The target is a translation initiation factor from Calditrichota, or possibly one domain of it. The site spans the edge of a helix, several strands and the glycine-rich loops beside them, with arginines and lysines around its rim.

The target's sequence is MNRKNLVYSTVPDWQKEEEKVHSSQVPLPGQTAHLYRERKGRGGKTVTVIKNLQGDLKTLQKELQRHCGSGGSLKNNHIEIQGDHRQKAAEFLQKKGCKTKFIGG

The starting design, a helical minibinder of 87 residues, is NILEILEKYKDNPDGFSKKASEFAKLSEPVFDIQIDFGNILFKLDDDDADEDDEKKIKKRIKIIDKKVSKLSPEDKEIFDEFIRRLQ

Predicted structure:
């Protein structure tokens, strides 16, 4: 599908900048997800952070949250999932054809 | 009182996720709402939370209320049981 983003004249100017990141046509196969484990909150709870992906990240976030069974957020084009779920997230992404790489601790 | 319920789980988010997962197979609409609950819980425990996060929580609660109002009678019964189990 050839998206002509320049033809959306009815969209407010502040939304124009987000259309470039709304490249829902970028498929997961061929991408490599970077999977981090971070500490967050008052108790230093583990959060799984997924970086280096393009596409419809809001939909991917929802799918990942459902697969991991956890709450989360989309922040700065990074998907955050409550808990230590790097392995579950990797399994889901690999099923969709995405490569995965575990980054540090 | 969504926030009152979720405050009980700020120190045990895995406990919330486990209970939500038990209901996930029963109703897709209820599971969708449970994910919204989980997102609020995640922000309640966020050290980097700011004023925008509070506005996002209020928006999420309105979305949840709307989703609950649209549930079928069967799904509403499942949702109500989930709420009882959280309390």
């Amino acid at each position: 599908m050839n998206r002509k983003n320049l033809v959306y004249s009815t969209v407010p100017d502040w939304q124009k900048e987000e259309e470039k990141v709304h490249s829902s046509q970028v498929p997961l196969p061929g991408q490599t997800a970077h999977l981090y484990r971070e500490r967050k909150g008052r108790g230093g709870k583990t959060v799984t952070v997924i970086k280096n992906l393009q596409g419809d990240l809001k939909t991917l976030q929802k799918e990942l949250q459902r697969h991991c069974g956890s709450g989360g957020s989309l922040k700065n084009n990074h998907i955050e999932i409550q808990g230590d779920h790097r392995q579950k997230a990797a399994e889901f992404l690999q099923k969709k054809g995405c490569k995965t790489k575990f980054i540090g601790g | 009182n969504i926030l009152e319920i979720l405050e009980k789980y700020k120190d045990n988010p895995d406990g919330f996720s486990k209970k939500a997962s038990e209901f996930a197979k029963l109703s897709e609409p209820v599971f969708d709402i449970q994910i919204d609950f989980g997102n609020i819980l995640f922000k309640l425990d966020d050290d980097d939370a700011d004023e925008d996060d509070e506005k996002k929580i209020k928006k999420r609660i309105k979305i949840i209320d709307k989703k609950v109002s649209k549930l079928s009678p069967e799904d509403k019964e499942i949702f109500d049981e989930f709420i009882r189990r959280l309390q």

Every structure and binding outcome here is predicted, and none has been measured.

At the start, the binder's third helix makes most of the contacts. Its Phe31, Asp32 and Ile35 meet the target's helix at Gln65 and Arg66, and its Asn39 hydrogen-bonds to the target's Gln65 and Gly72 backbone. Further along, binder Phe42 lies across the target's strands, while binder Asp45 and Asp46 pair with target Lys45 and Lys75. Each mutant is compared with the parent sequence, meaning the best binder up to that point.

G38T adds a branched side chain in the third helix, where the glycine just grazes the target's Gly71. Carrying G38T, the binder is predicted to bind worse than the parent sequence. The threonine only brushes target Gln65 and Gly71, so it probably takes up room against the target's backbone while offering little in return.

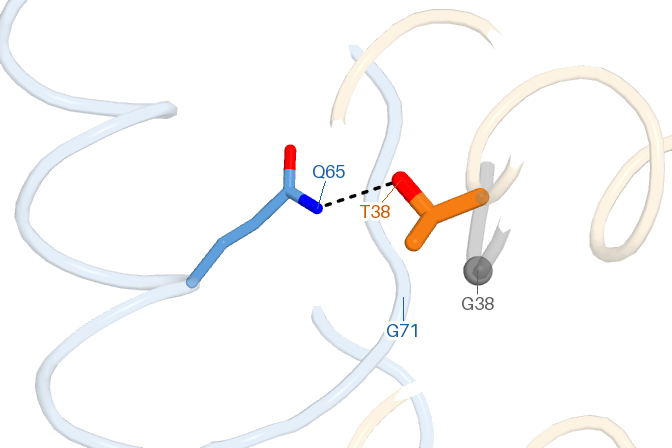
G38T is shown near target Gln65 and Gly71, with the old side chain in gray, the new one in orange and the target's residues in blue. Here and below, any dashes link polar atoms that lie close in one sampled model; some don't hold up in repeat predictions, and the text doesn't count them.

I35A shortens a third-helix residue that rests against the target's Gln65. Here the prediction is that the mutant binds the target worse. Alanine hardly reaches Gln65, the pose shifts, and binder Asp32 loses its salt bridge to target Arg66. The isoleucine's bulk seems to help seat one helix against the other.

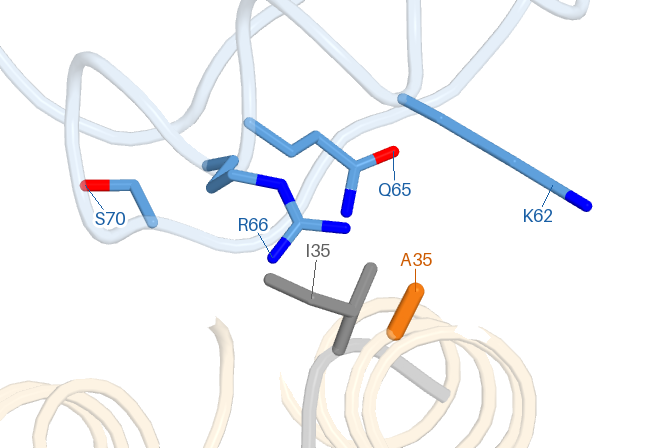
I35A is shown with target Lys62, Gln65, Arg66 and Ser70.

R60Y replaces a fourth-helix arginine that has no lasting contact with the target. When it is introduced into the parent sequence, predicted binding is greatly weakened. No reliable pose emerges, so the contacts offer no explanation, though the arginine may support the binder's own fold.

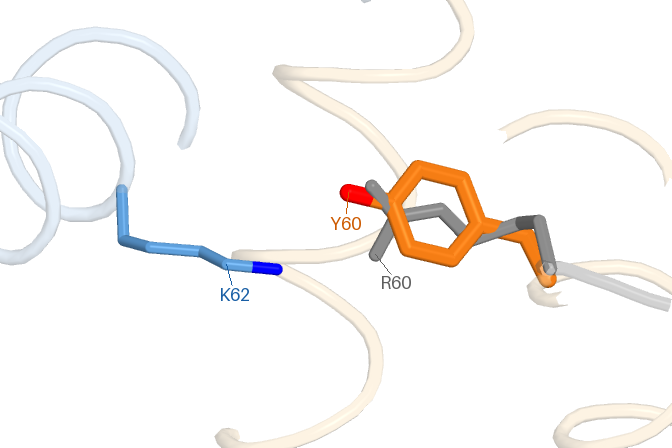
The R60Y mutant is laid onto the parent's pose, near target Lys62.

F31K swaps out the third-helix ring that leans on the target's Arg66. In terms of predicted binding, the mutant is improved, and it becomes the parent sequence. The lysine still lies against Arg66 despite their like charges. Elsewhere, binder Asp11 and the Leu44 backbone engage target Arg42, and binder Asp14 hydrogen-bonds to target Gln82, while binder Asp45 trades target Lys45 for Arg42. Perhaps a flexible chain supplies enough packing here and lets the rest of the interface settle.

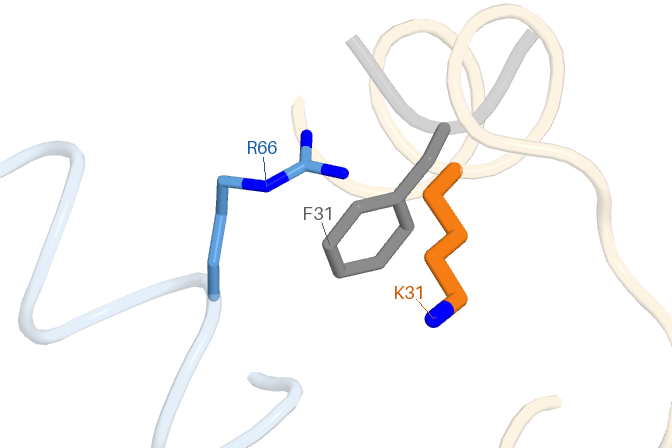
F31K is shown beside target Arg66.

L44Y+D46L alters the end of the third helix and the following loop, where the binder's Leu44 backbone hydrogen-bonds to target Arg42 and its Asp46 pairs with target Lys75. In this mutant, the modelled interaction is much weaker. Neither new residue keeps a steady contact. Leucine cannot replace a salt bridge, which is a plausible cost, but the two changes cannot be separated.

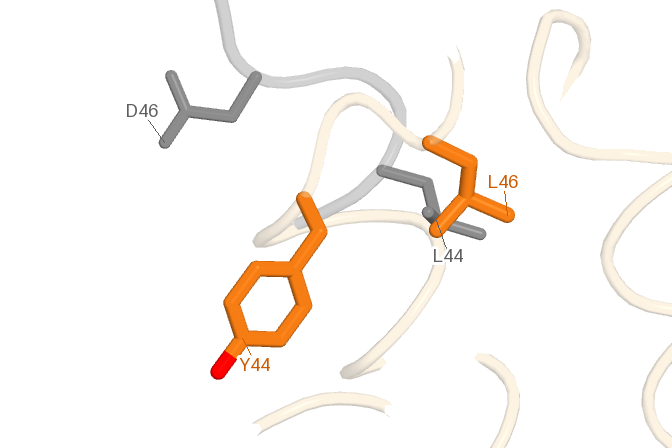
L44Y+D46L is shown with the old binder laid onto the new pose and no target residue close enough to draw.

D11R+D45E changes two binder aspartates that both pair with the target's Arg42; Asp11, in a loop, also makes a backbone hydrogen bond with target Lys45. In this binder, the pair reduces predicted binding. The new glutamate forms a salt bridge to Lys45, but the new arginine scarcely touches that lysine, and the binder's Leu44 loses its bond to Arg42. A positive charge probably suits this basic patch poorly, although either change could be responsible.

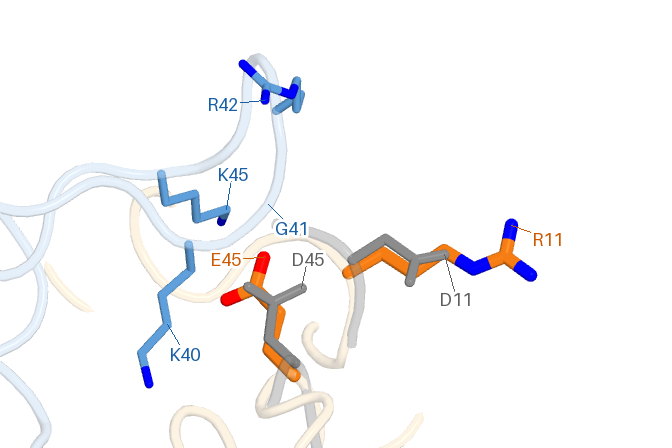
D11R+D45E is shown with target Lys40, Gly41, Arg42 and Lys45.

D45N alone removes the charge from one of those aspartates, which pairs with target Arg42 from the end of the third helix. Carrying D45N, the binder is expected to bind better than the parent sequence, and the change is kept. The asparagine only skims target Gly41, Arg42 and Lys45. The contacts do not explain a gain from giving up a salt bridge, though exposed ion pairs are often worth little.

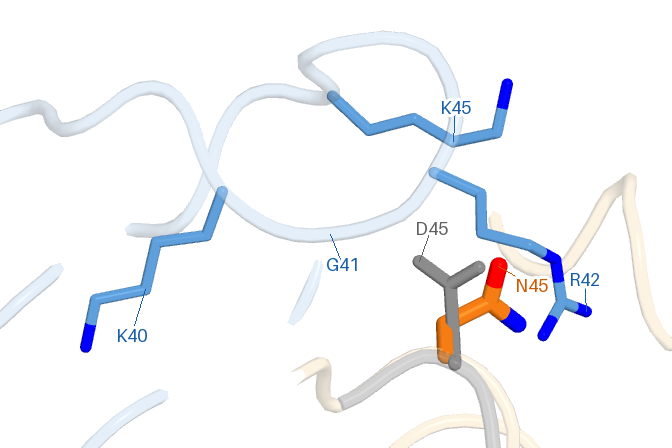
D45N is shown with target Lys40, Gly41, Arg42 and Lys45.

S17D+P29A changes a second-helix serine that lightly touches target Gly69 and Ser70, and a third-helix proline with no steady target contact. The mutant is predicted to bind the target better, and both changes pass into the parent sequence. Binder Asp17 and Ile35 now pack against target Ser70, and binder Lys31 hydrogen-bonds to the target's Arg66 backbone, while a few contacts lapse, including binder Asp14 with target Gln82. Alanine makes no contact but may steady the helix, so the gain could come from either change.

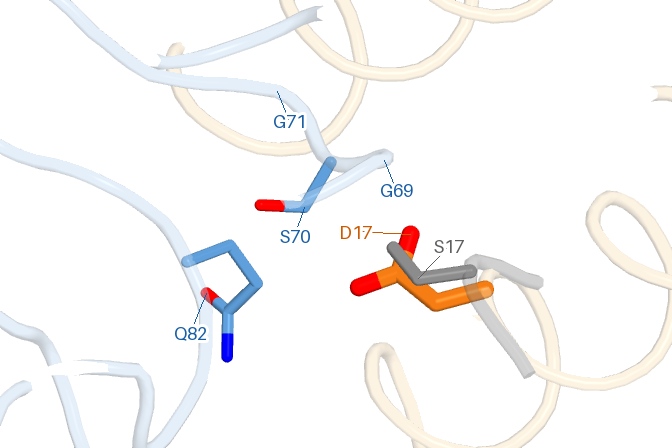
S17D is shown with target Gly69, Ser70, Gly71 and Gln82.

S21Q lengthens a second-helix residue that does not consistently reach the target. When it enters the parent sequence, computed binding is weakened. The glutamine grazes target Cys68 and Gly69, and although binder Asp17 gains a hydrogen bond to target Ser70, binder Ile35 loses its packing there. The longer chain may nudge the binder out of its fit around this loop.

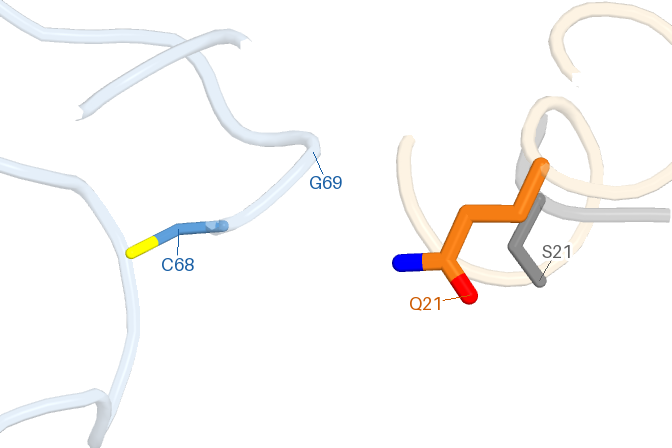
S21Q is shown near target Cys68 and Gly69.

E74K reverses a charge in the fifth helix, at a position with no steady target contact. Binding, as modelled, is impaired. The lysine makes no contact either, and binder Lys10, Asp11 and Asp14 actually gain hydrogen bonds to the target, so the interface does not account for the result. Added positive charge may be unfavorable near a basic site.

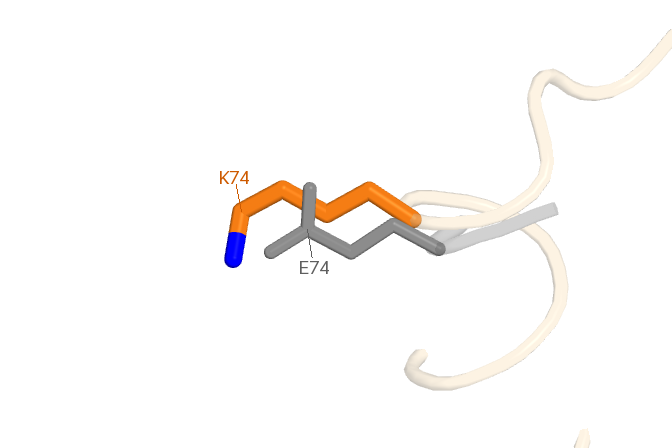
E74K is shown with no target residue near enough to draw.

Q34I+G38S changes two third-helix residues: Gln34, now without a lasting contact, and Gly38, which skims target Gly71 and Gly72. In this mutant, the predicted interaction is weakened. The isoleucine brushes target Gly69, and the serine hydrogen-bonds to target Ser70 and the Gly71 backbone. However, the pose shifts, with binder Asp17 coming off target Ser70 and binder Ile35 off target Gln65. Making room for the serine may cost more than its bonds repay, though the isoleucine could contribute.

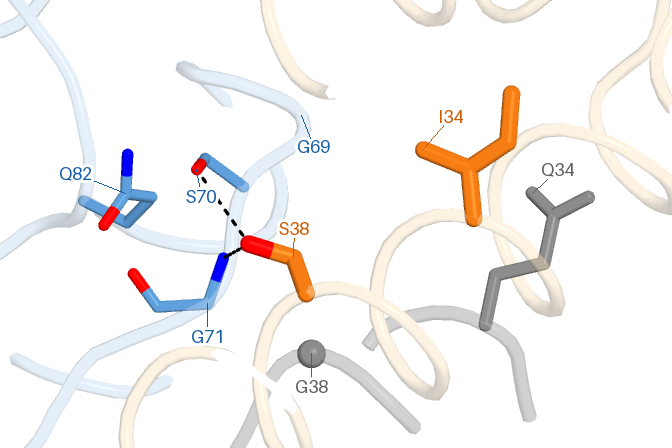
Q34I+G38S is shown with target Gly69, Ser70, Gly71 and Gln82.

D47E extends a loop residue that only just reaches the target's Gly41. In this binder, it leaves predicted binding about the same, and the parent sequence stays as it is. The glutamate settles more fully against Gly41, but this peripheral contact apparently adds little.

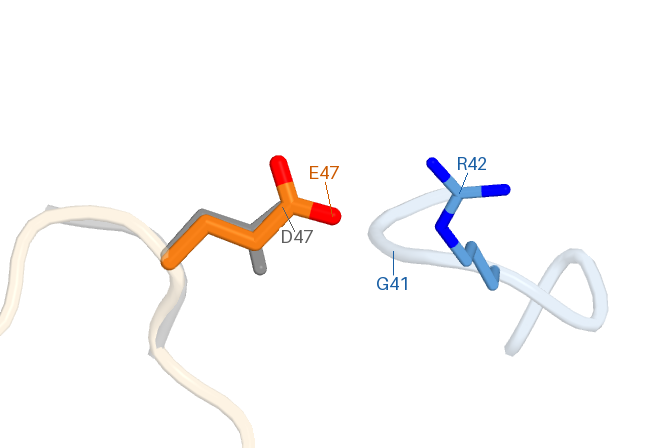
D47E is shown beside target Gly41 and Arg42.

D11P+D32A removes two salt bridges, from the binder's loop residue Asp11 to target Lys45 and from its third-helix Asp32 to target Arg66. Carrying both changes, the binder is predicted to bind far worse than the parent sequence. Neither replacement holds a contact, and binder Asp17 and Ile35 both leave target Ser70. Losing charge pairs on opposite sides of the site is the likely cause, although proline may also distort the loop and neither change is tested alone.

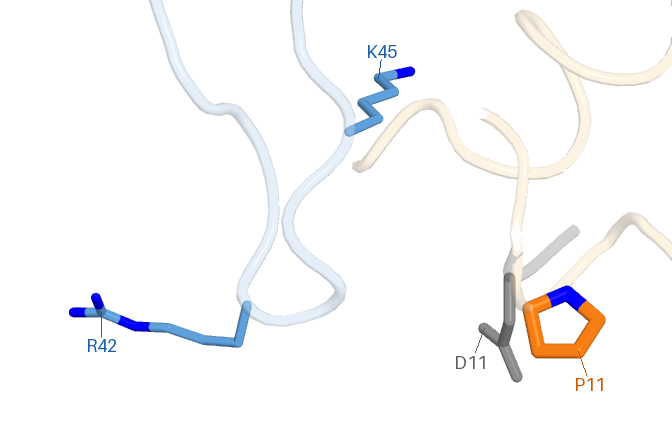
D11P is shown with target Arg42 and Lys45.

G38Y puts an aromatic ring where the binder's glycine passes close to target Gly71 and Gly72. The prediction for this mutant is much worse binding. No dependable pose is found, presumably because the ring has nowhere to go between the helix and the target's backbone.

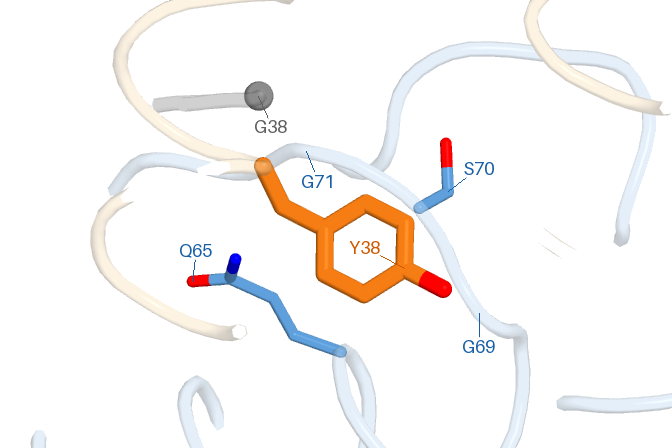
G38Y is shown with target Gln65, Gly69, Ser70 and Gly71.

G38A adds only a methyl group at that same point opposite target Gly71 and Gly72. When it is introduced into the parent sequence, predicted binding is weakened. The alanine lightly touches target Ser70 and Gly71, while binder Ile35 loses its packing with Ser70 and binder Pro13 with target Lys45. Alanine normally suits a helix better than glycine, which suggests that close approach matters more here.

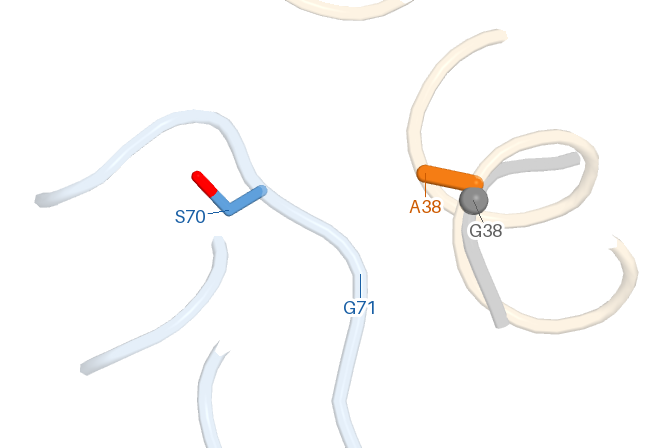
G38A is shown beside target Ser70 and Gly71.

N12Y replaces a loop asparagine in marginal contact with the target's Lys45. As for binding, the mutant is computed to be impaired. The tyrosine finds no steady partner, binder Lys31 loses its bond to the target's Arg66 backbone, and binder Ile35 comes away from target Gly69 and Ser70. These losses lie far from the change, so the asparagine may help shape the loop and position the helices.

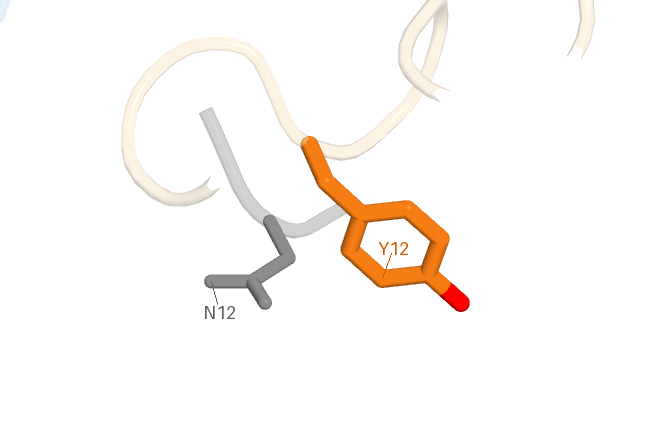
N12Y is shown with no target residue close enough to draw.

E28F+F42Y changes two third-helix residues: Glu28, which pairs with target Arg66, and Phe42, which covers target Val47, Gly72, Ser73, Glu80 and Gln82. In this mutant, the modelled interaction is greatly weakened. The tyrosine keeps that packing and adds a hydrogen bond to Glu80, but the new phenylalanine hardly touches Arg66, and binder Pro13 comes off target Lys45. The lost salt bridge is a reasonable suspect, though a cost from burying the hydroxyl cannot be excluded.

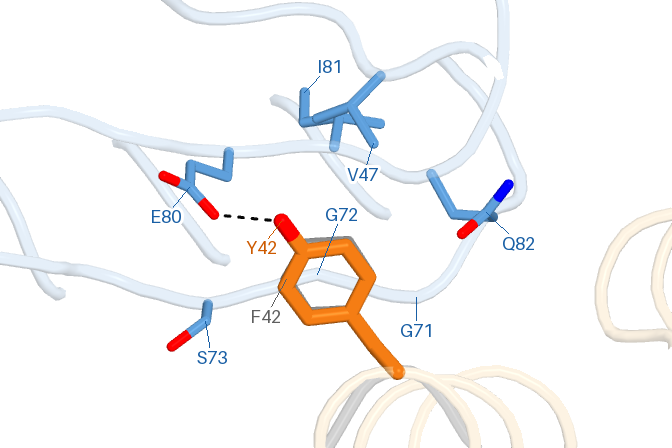
F42Y is shown with target Val47, Gly72, Ser73, Glu80 and Gln82.

The best design overall carries S17D+P29A+F31K+D45N. It is predicted to bind far better than the starting design, with a confidently modelled interface.

Its sequence is NILEILEKYKDNPDGFDKKASEFAKLSEAVKDIQIDFGNILFKLNDDDADEDDEKKIKKRIKIIDKKVSKLSPEDKEIFDEFIRRLQ

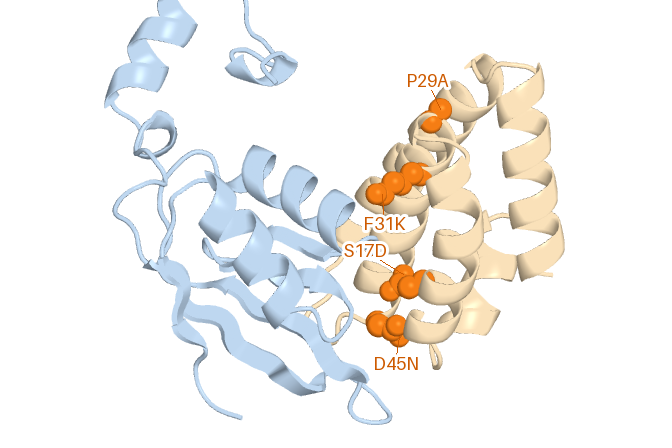
The final complex is shown with the target in pale blue, the binder in pale orange and the side chains that differ from the start as orange spheres.

For this target, the predictions favor a binder helix lying close along the loop and strand from target Gly69 to Ser73. That calls for glycine at binder position 38, where every replacement tried fares worse, and a bulky aliphatic residue such as Ile35 against target Gln65 and Ser70. Binder Phe42 covers the strands, Pro13 packs against target Lys45 and Gln82, and Asn39 supplies hydrogen bonds, though none of these three is tested alone.

Around the rim, the predictions favor acidic binder residues facing the target's basic ones: Glu28 and Asp32 at Arg66, Asp11 at Lys45, and Asp46 at Lys75. The evidence for each comes from paired changes, as it does for binder Asp17 and Ala29. Charge matching has its limits, since lysine is preferred to phenylalanine at binder position 31 and asparagine to aspartate at 45. The models argue against stripping out the other acidic partners, against the bulkier residues tried at binder positions 12 and 21, and against assuming that binder residues without target contacts, such as Arg60 and Glu74, are free to change.